The target was a DUF427 domain-containing protein from an unclassified Salinisphaera.

Target sequence: MPDAELQVDQTLTDTGRITLSPIAAVIHVQCGGEAIARSEQALELRETGYPPVIYVPIADVQPGVLGHNPATSHCPFKGDARYYDVTVGEQALPNAAWHYPDPRPELAAIANCVAFYPDPIVIWRE

Starting minibinder sequence: GSSSWRYATINFSPAESEEEAERQYEEGKKQLEEIVKEMSPEMAEAYRRMFERVKEELLHGGYLELPYEVN

Modelled complex:
Amino acid sequence: MPDAELQVDQTLTDTGRITLSPIAAVIHVQCGGEAIARSEQALELRETGYPPVIYVPIADVQPGVLGHNPATSHCPFKGDARYYDVTVGEQALPNAAWHYPDPRPELAAIANCVAFYPDPIVIWRE
Amino acid sequence: GSSSWRYATINFSPAESEEEAERQYEEGKKQLEEIVKEMSPEMAEAYRRMFERVKEELLHGGYLELPYEVN
């Protein structure tokens, strides 16, 4: 069916409050000219009241960048978040990234992804 | 004296009005500032950014747990 092939549902999840969709672009995450991540498999999470958030597979993050930070948070819609310090080049950024390792079932696709706070981290699409 | 790491929790209940959301936000912000007041400027700013990032979600019944040094 030609119409079925042209109508690809890009949304992986839509809870009303949250949508999660693949990004059809290469995502770069950088700080001070140093690469943090490059991914063709990033996801965009949209949530009511927030700007979009880009989630990048942890496997696409440069080794040694993510360091443990003891903070945690609980979101009733996503689950428990873990936080990370980011170290890249000469930059040391406390609590600059987060991850939901055991998210609510409807958001399972971000279980192995990490998101970054912008500034000074720069996130851009190729 | 001595110091040890403890965790402080900022809890929220689901807010059923904008007025209640504003009260919880302001109270949560006060608690955050007390927790971070003796942290380095870089760490305090990082946790302020975290709080602002998650505040709307928290107003539906979430929480933050931050390291807190007890003297």

All structures and outcomes here were predicted rather than measured, and real binding may differ.

The first design put valine in place of Leu58, a residue of the binder's second helix that only grazed the target's His74. The predicted result was a poorer binder than the starting design, though with some doubt. Val58 remained marginal, and binder Arg53 gained hydrogen bonds to target Tyr83 and Tyr117. These contacts did not explain a loss, and the start remained the parent.

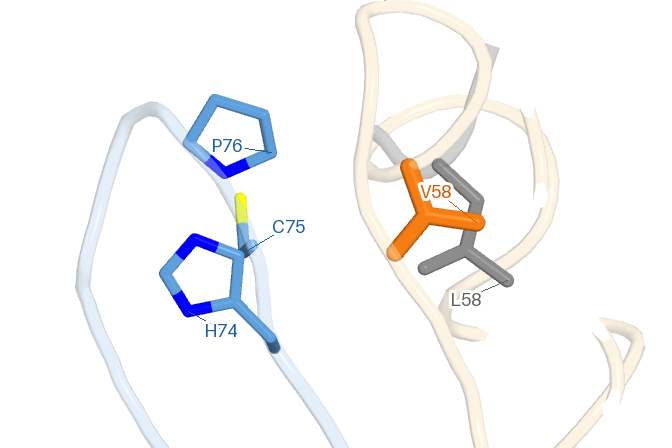
Valine (orange) in place of Leu58 (gray), with target His74, Cys75 and Pro76 (blue). The close-ups each come from a single predicted structure, whose polar contacts are dashed; the description keeps to bonds found in a majority of the models.

The same helix next received isoleucine in place of Lys55 and methionine in place of Glu56. Lys55 had brushed target Tyr50, while Glu56 lay against that ring and hydrogen-bonded to it through the backbone. Under these mutations, predicted affinity rose sharply, and the design became the parent. The contacts were unchanged, revealing neither the cause nor which mutation mattered.

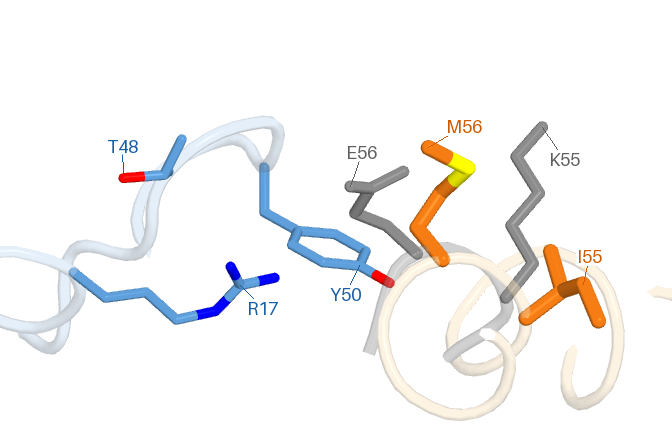
Isoleucine in place of Lys55 and methionine in place of Glu56, with target Arg17, Thr48 and Tyr50.

Glutamine in place of Met50 was paired with isoleucine in place of Tyr63. Met50 had rested on target Ala71 and Tyr83; Tyr63, in the binder's second strand, lay against target His74 and paired with its backbone. After these mutations, the binder was expected to bind far more loosely. It had no reliable placement, possibly because a polar amide suited the methionine's site poorly, although either change could have been responsible.

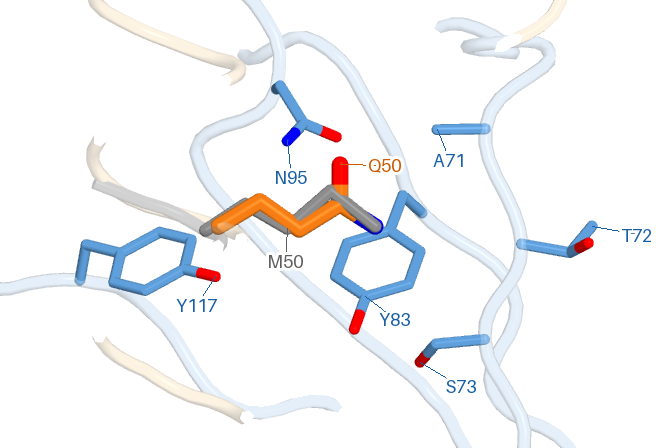
Glutamine in place of Met50, overlaid on the parent's pose, with target Ala71, Tyr83 and Asn95.

Proline in place of Glu57 altered a helix residue that touched target Glu47, Tyr50 and Cys75 and formed a salt bridge with target Lys78. This binder was predicted to bind far less avidly than the parent. Pro57 met target Tyr50, Cys75 and Phe77, but lost the salt bridge and a backbone hydrogen bond to Tyr50. Those losses, with proline's tendency to distort helices, probably accounted for the decline.

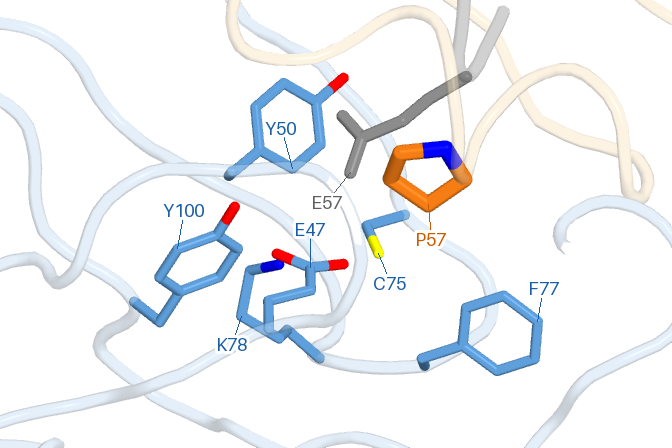
Proline in place of Glu57, with target Tyr50, Cys75, Phe77 and Lys78.

Arginine in place of Glu42 changed a position early in the second helix that scarcely reached target Pro94. It amounted to a neutral mutation for predicted binding and was not kept. Arg42 leaned on Pro94 and hydrogen-bonded to the backbone of target Ala92, contacts perhaps too peripheral to add much.

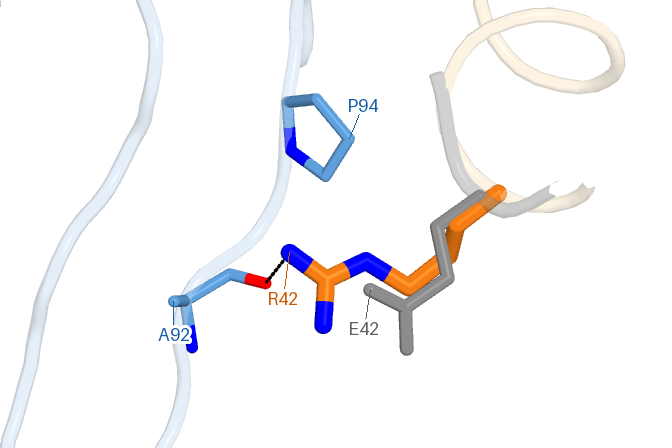
Arginine in place of Glu42, with target Ala92 and Pro94.

Leucine was then tried in place of Arg53, which lay against target Trp98 and Tyr117 while its backbone hydrogen-bonded to target Tyr50. The prediction was a much poorer binder than the parent, with no dependable bound arrangement. Aromatic rings interact favorably with cations, so this site may have needed a long, positively charged side chain.

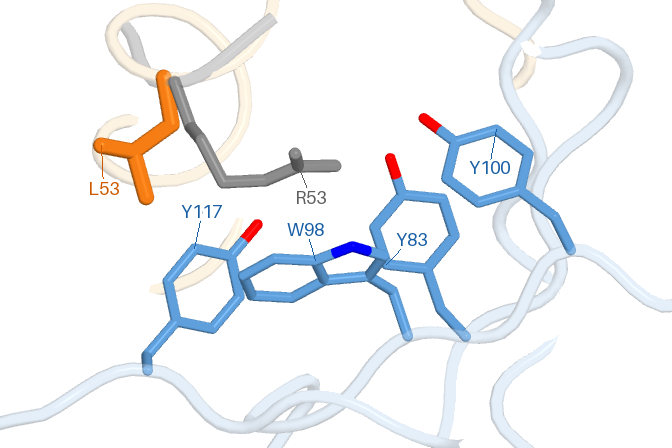
Leucine in place of Arg53, overlaid on the parent's pose, with target Tyr83, Trp98 and Tyr117.

Another design put lysine in place of Arg53, beside the same aromatic residues. Under this mutation, computed affinity went up, and the design became the parent. Lys53 kept the contacts with target Tyr50 and Tyr117 but not Trp98. A smaller cationic group may have fitted better, though the contacts alone did not show why.

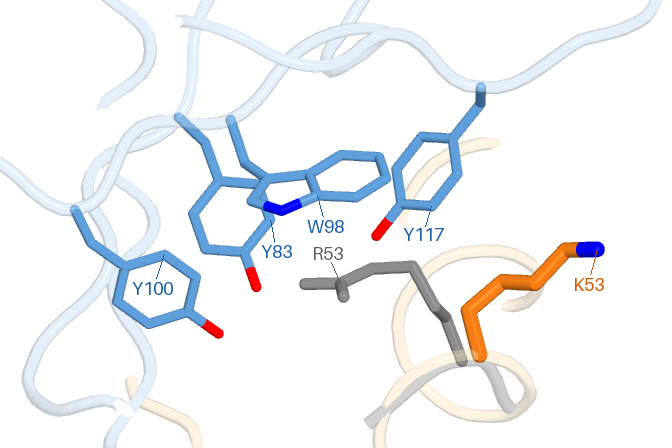
Lysine in place of Arg53, with target Tyr83, Trp98, Tyr100 and Tyr117.

Alanine in place of Glu57 and lysine in place of Tyr63 changed the partners of target Lys78 and His74, respectively. Afterward, modelled binding was much looser, and the binder's position was uncertain. Alanine could not form the salt bridge, a plausible cost that could not be separated from that of the strand mutation.

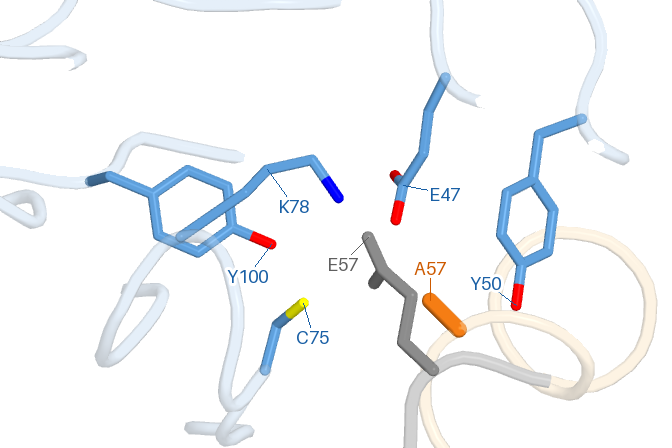
Alanine in place of Glu57, with target Glu47, Tyr50 and Lys78.

One design combined valine in place of Trp5, tryptophan in place of Arg49 and phenylalanine in place of Met56. Trp5, in the first strand, had no consistent target contact; Arg49 touched target Tyr117 and hydrogen-bonded to the Asn95 backbone; Met56 lay on target Tyr50. This binder was expected to bind far less avidly than the parent. No trustworthy complex emerged, perhaps reflecting crowding at the interface or a disturbed binder fold.

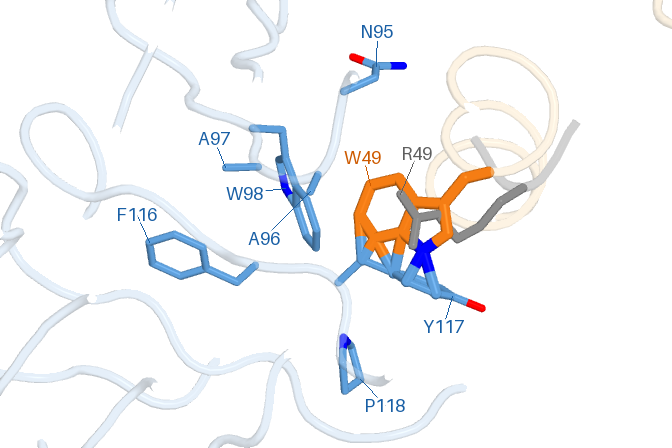
Tryptophan in place of Arg49, with target Asn95, Trp98 and Tyr117.

Arginine in place of Lys53 and lysine in place of Ile55, both near target Tyr50, came with valine in place of Glu65, whose backbone paired with target Thr72. Together they represented a large downgrade to predicted binding. The strand pairing survived, and Arg53 hydrogen-bonded to target Tyr83 and Tyr117, but binder Tyr47 and Glu57 lost their packing against target Asn69 and Tyr50, respectively. Reversing mutations from earlier improved designs probably contributed.

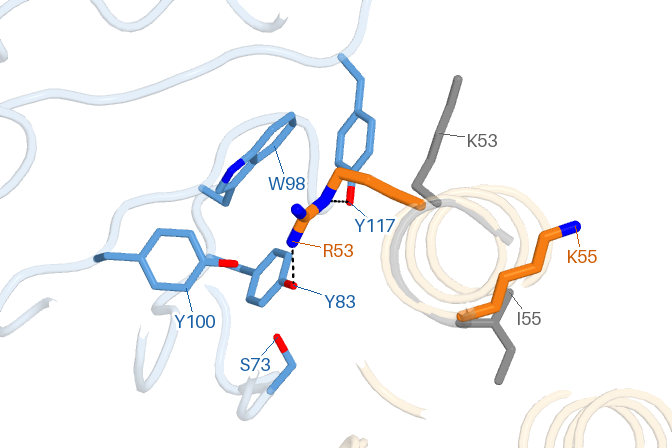
Arginine in place of Lys53 and lysine in place of Ile55, with target Tyr83, Trp98 and Tyr117.

Leucine in place of Met50, over target Ala71 and Tyr83, accompanied arginine in place of Glu65, opposite target Thr72. The computed result was a far poorer binder than the parent. Arg65 kept the backbone pairing, while Leu50 exchanged Ala71 for target Asn95. Binder Tyr7 and Met43 came off target Pro70 and Pro94, and binder Tyr47 lost its hydrogen bond to target Asn69. Branched leucine may have seated the helix differently, although its effect was not isolated.

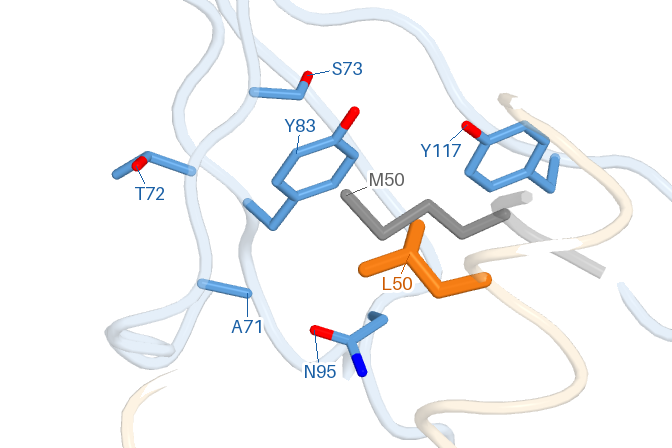
Leucine in place of Met50, with target Ala71, Tyr83 and Asn95.

Glutamine in place of Met43, valine in place of Lys53 and asparagine in place of Tyr63 changed side chains resting on target Pro94, Tyr117 and His74, respectively. Under these mutations, predicted affinity fell steeply, and no clear binding mode remained. The loss of nonpolar surface, the cation or the aromatic ring could each have contributed.

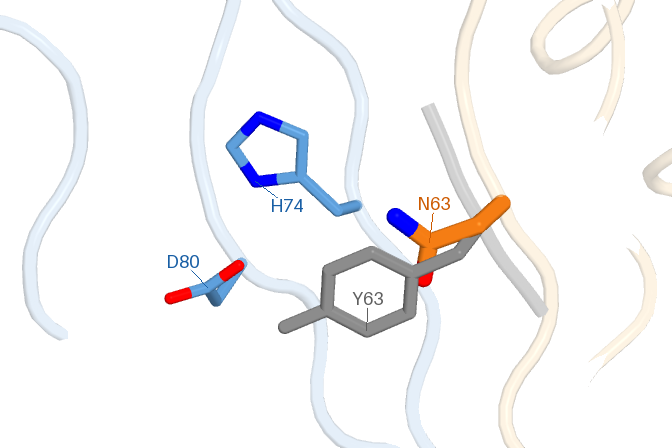
Asparagine in place of Tyr63, with target His74 and Asp80.

The second strand then received phenylalanine in place of both Tyr63, the partner of target His74, and Leu64, which skimmed target Thr72 and Ser73. After these mutations, the binder was predicted to hold on much more loosely. It could not be placed with confidence, leaving open whether the missing hydroxyl or the added bulk mattered.

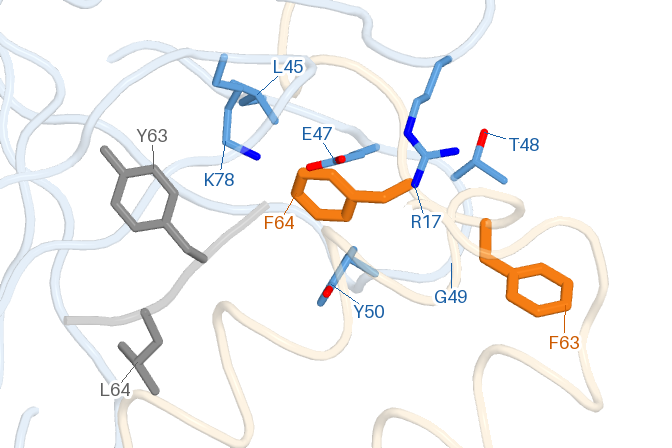
Phenylalanine in place of Tyr63 and Leu64, overlaid on the parent's pose, with target Glu47, Tyr50 and Lys78.

Arginine in place of Tyr7, a first-strand residue lying on target Pro70, was combined with alanine in place of Glu57, the partner of target Lys78. This binder was expected to bind less avidly than the parent. Arg7 hydrogen-bonded to the Pro70 backbone and binder Glu65 gained a hydrogen bond to target Thr72, but Ala57 kept only its backbone bond to target Tyr50. The new bonds apparently did not repay the lost packing and salt bridge.

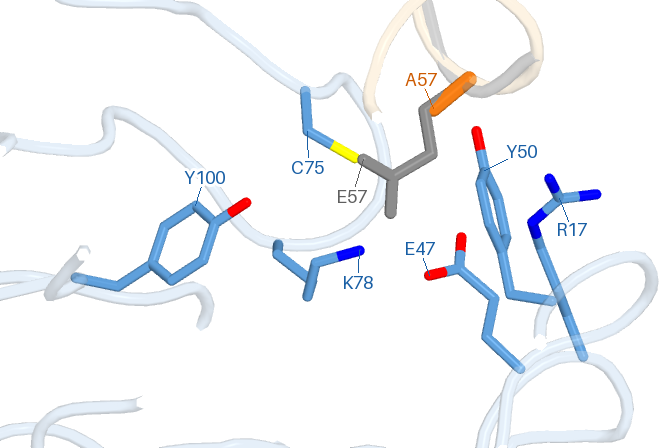
Alanine in place of Glu57, with target Glu47, Tyr50, Cys75 and Lys78.

Valine in place of Tyr7, threonine in place of Met50 and tryptophan in place of Glu65 altered the partners of target Pro70, Ala71 and Thr72. The set amounted to a severe downgrade to modelled binding, with no credible docked position. The shorter residues at 7 and 50 may have fallen short of the target, though no mutation could be singled out.

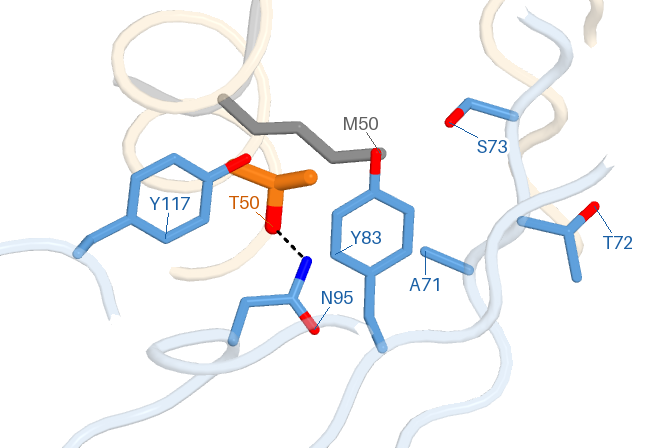
Threonine in place of Met50, with target Ala71, Thr72 and Tyr83.

The second helix next took isoleucine in place of Glu42, leucine in place of Val54 and glutamate in place of Met56. Glu42 had grazed target Pro94, Val54 had lightly met target Tyr50, Tyr83 and Tyr117, and Met56 lay on Tyr50. The prediction was a better binder than the parent, and all three mutations were carried forward. Ile42 settled against Pro94, the Leu54 backbone hydrogen-bonded to Tyr50, and Glu56 kept methionine's contacts. A closer fit at 42 or 54 was a plausible cause.

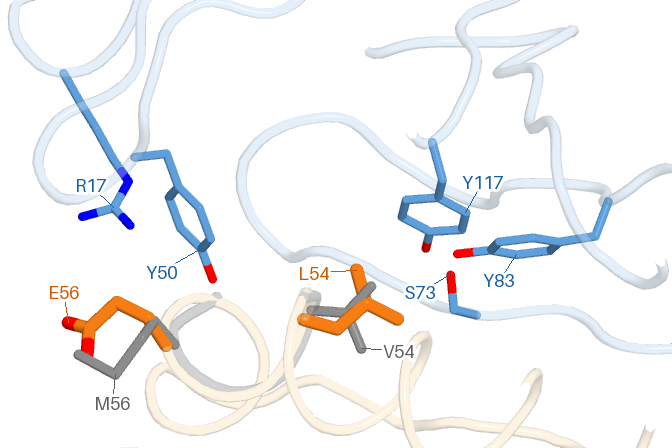
Leucine in place of Val54 and glutamate in place of Met56, with target Arg17, Tyr50 and Tyr83.

Tryptophan in place of Ile42 changed the side chain now resting on target Pro94. Under this mutation, computed affinity dropped greatly, and the bound arrangement became uncertain. Since glutamate, arginine and isoleucine had all been accommodated, the broad, rigid indole was probably too bulky.

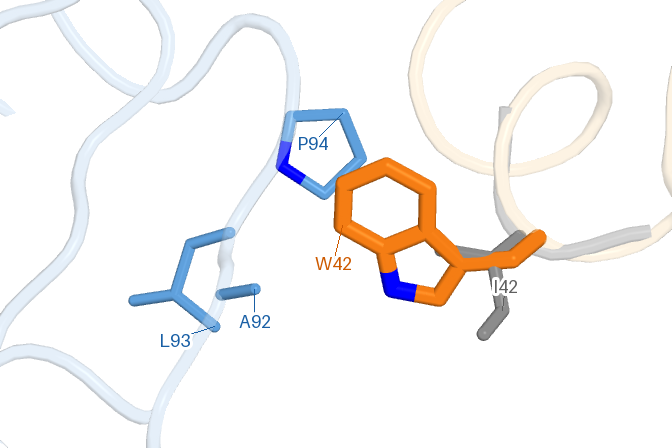
Tryptophan in place of Ile42, overlaid on the parent's pose, with target Ala92, Leu93 and Pro94.

Glutamate in place of His60, serine in place of Tyr63 and leucine in place of Glu65 changed the partners of target Phe77, His74 and Thr72, respectively. After these mutations, the binder was expected to bind far more loosely. It adopted a different pose, with Ser63 and Leu65 pairing with the backbones of target Arg125 and Ile123, and Glu60 making no lasting contact. The move suggested that side chains helped determine where the strand paired.

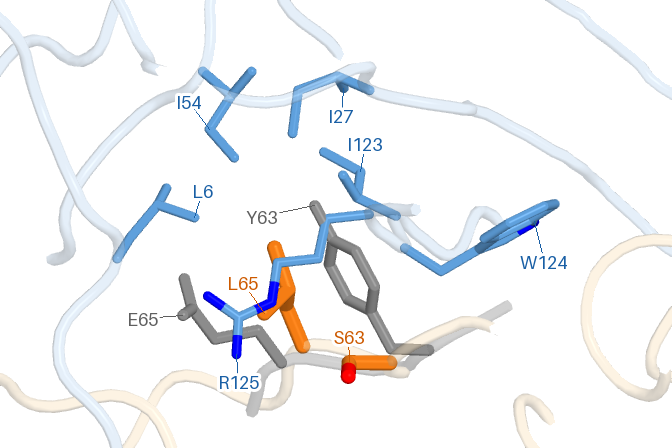
Serine in place of Tyr63 and leucine in place of Glu65, with the parent overlaid on the new pose beside target Leu6, Ile123, Trp124 and Arg125.

The best design overall differed from the start by Ile42, Lys53, Leu54 and Ile55. It was predicted to bind far better, through a confidently modelled interface.

Final sequence: GSSSWRYATINFSPAESEEEAERQYEEGKKQLEEIVKEMSPIMAEAYRRMFEKLIEELLHGGYLELPYEVN

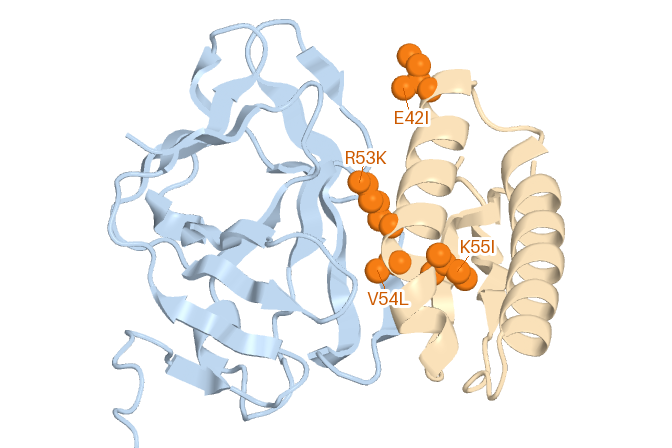
The final complex, with the target pale blue, the binder pale orange and side chains that differ from the start as orange spheres.

The predictions favored a binder that laid a helix across the target's loops and paired a strand, at positions 63 and 65, with target His74 and Thr72. They favored modest nonpolar side chains at binder positions 42, 43 and 46 around target Pro94, methionine at 50 over target Ala71 and Tyr83, a cation at 53, preferably lysine, against target Tyr117, and glutamate at 57 beside target Lys78. The helix backbone, carrying Leu54 and Ile55, held target Tyr50. Binder Tyr7, Tyr47, His60 and Tyr63 supplied rings against target Pro70, Ala71, Phe77 and His74. Of these positions, only 42, 53 and 57 were changed alone, so the other preferences were less certain.

The predictions disfavored tryptophan at 42, leucine at 53, proline at 57 and every combination that replaced Met50 or Tyr63. Extra hydrogen bonds brought no predicted gain when existing packing was lost.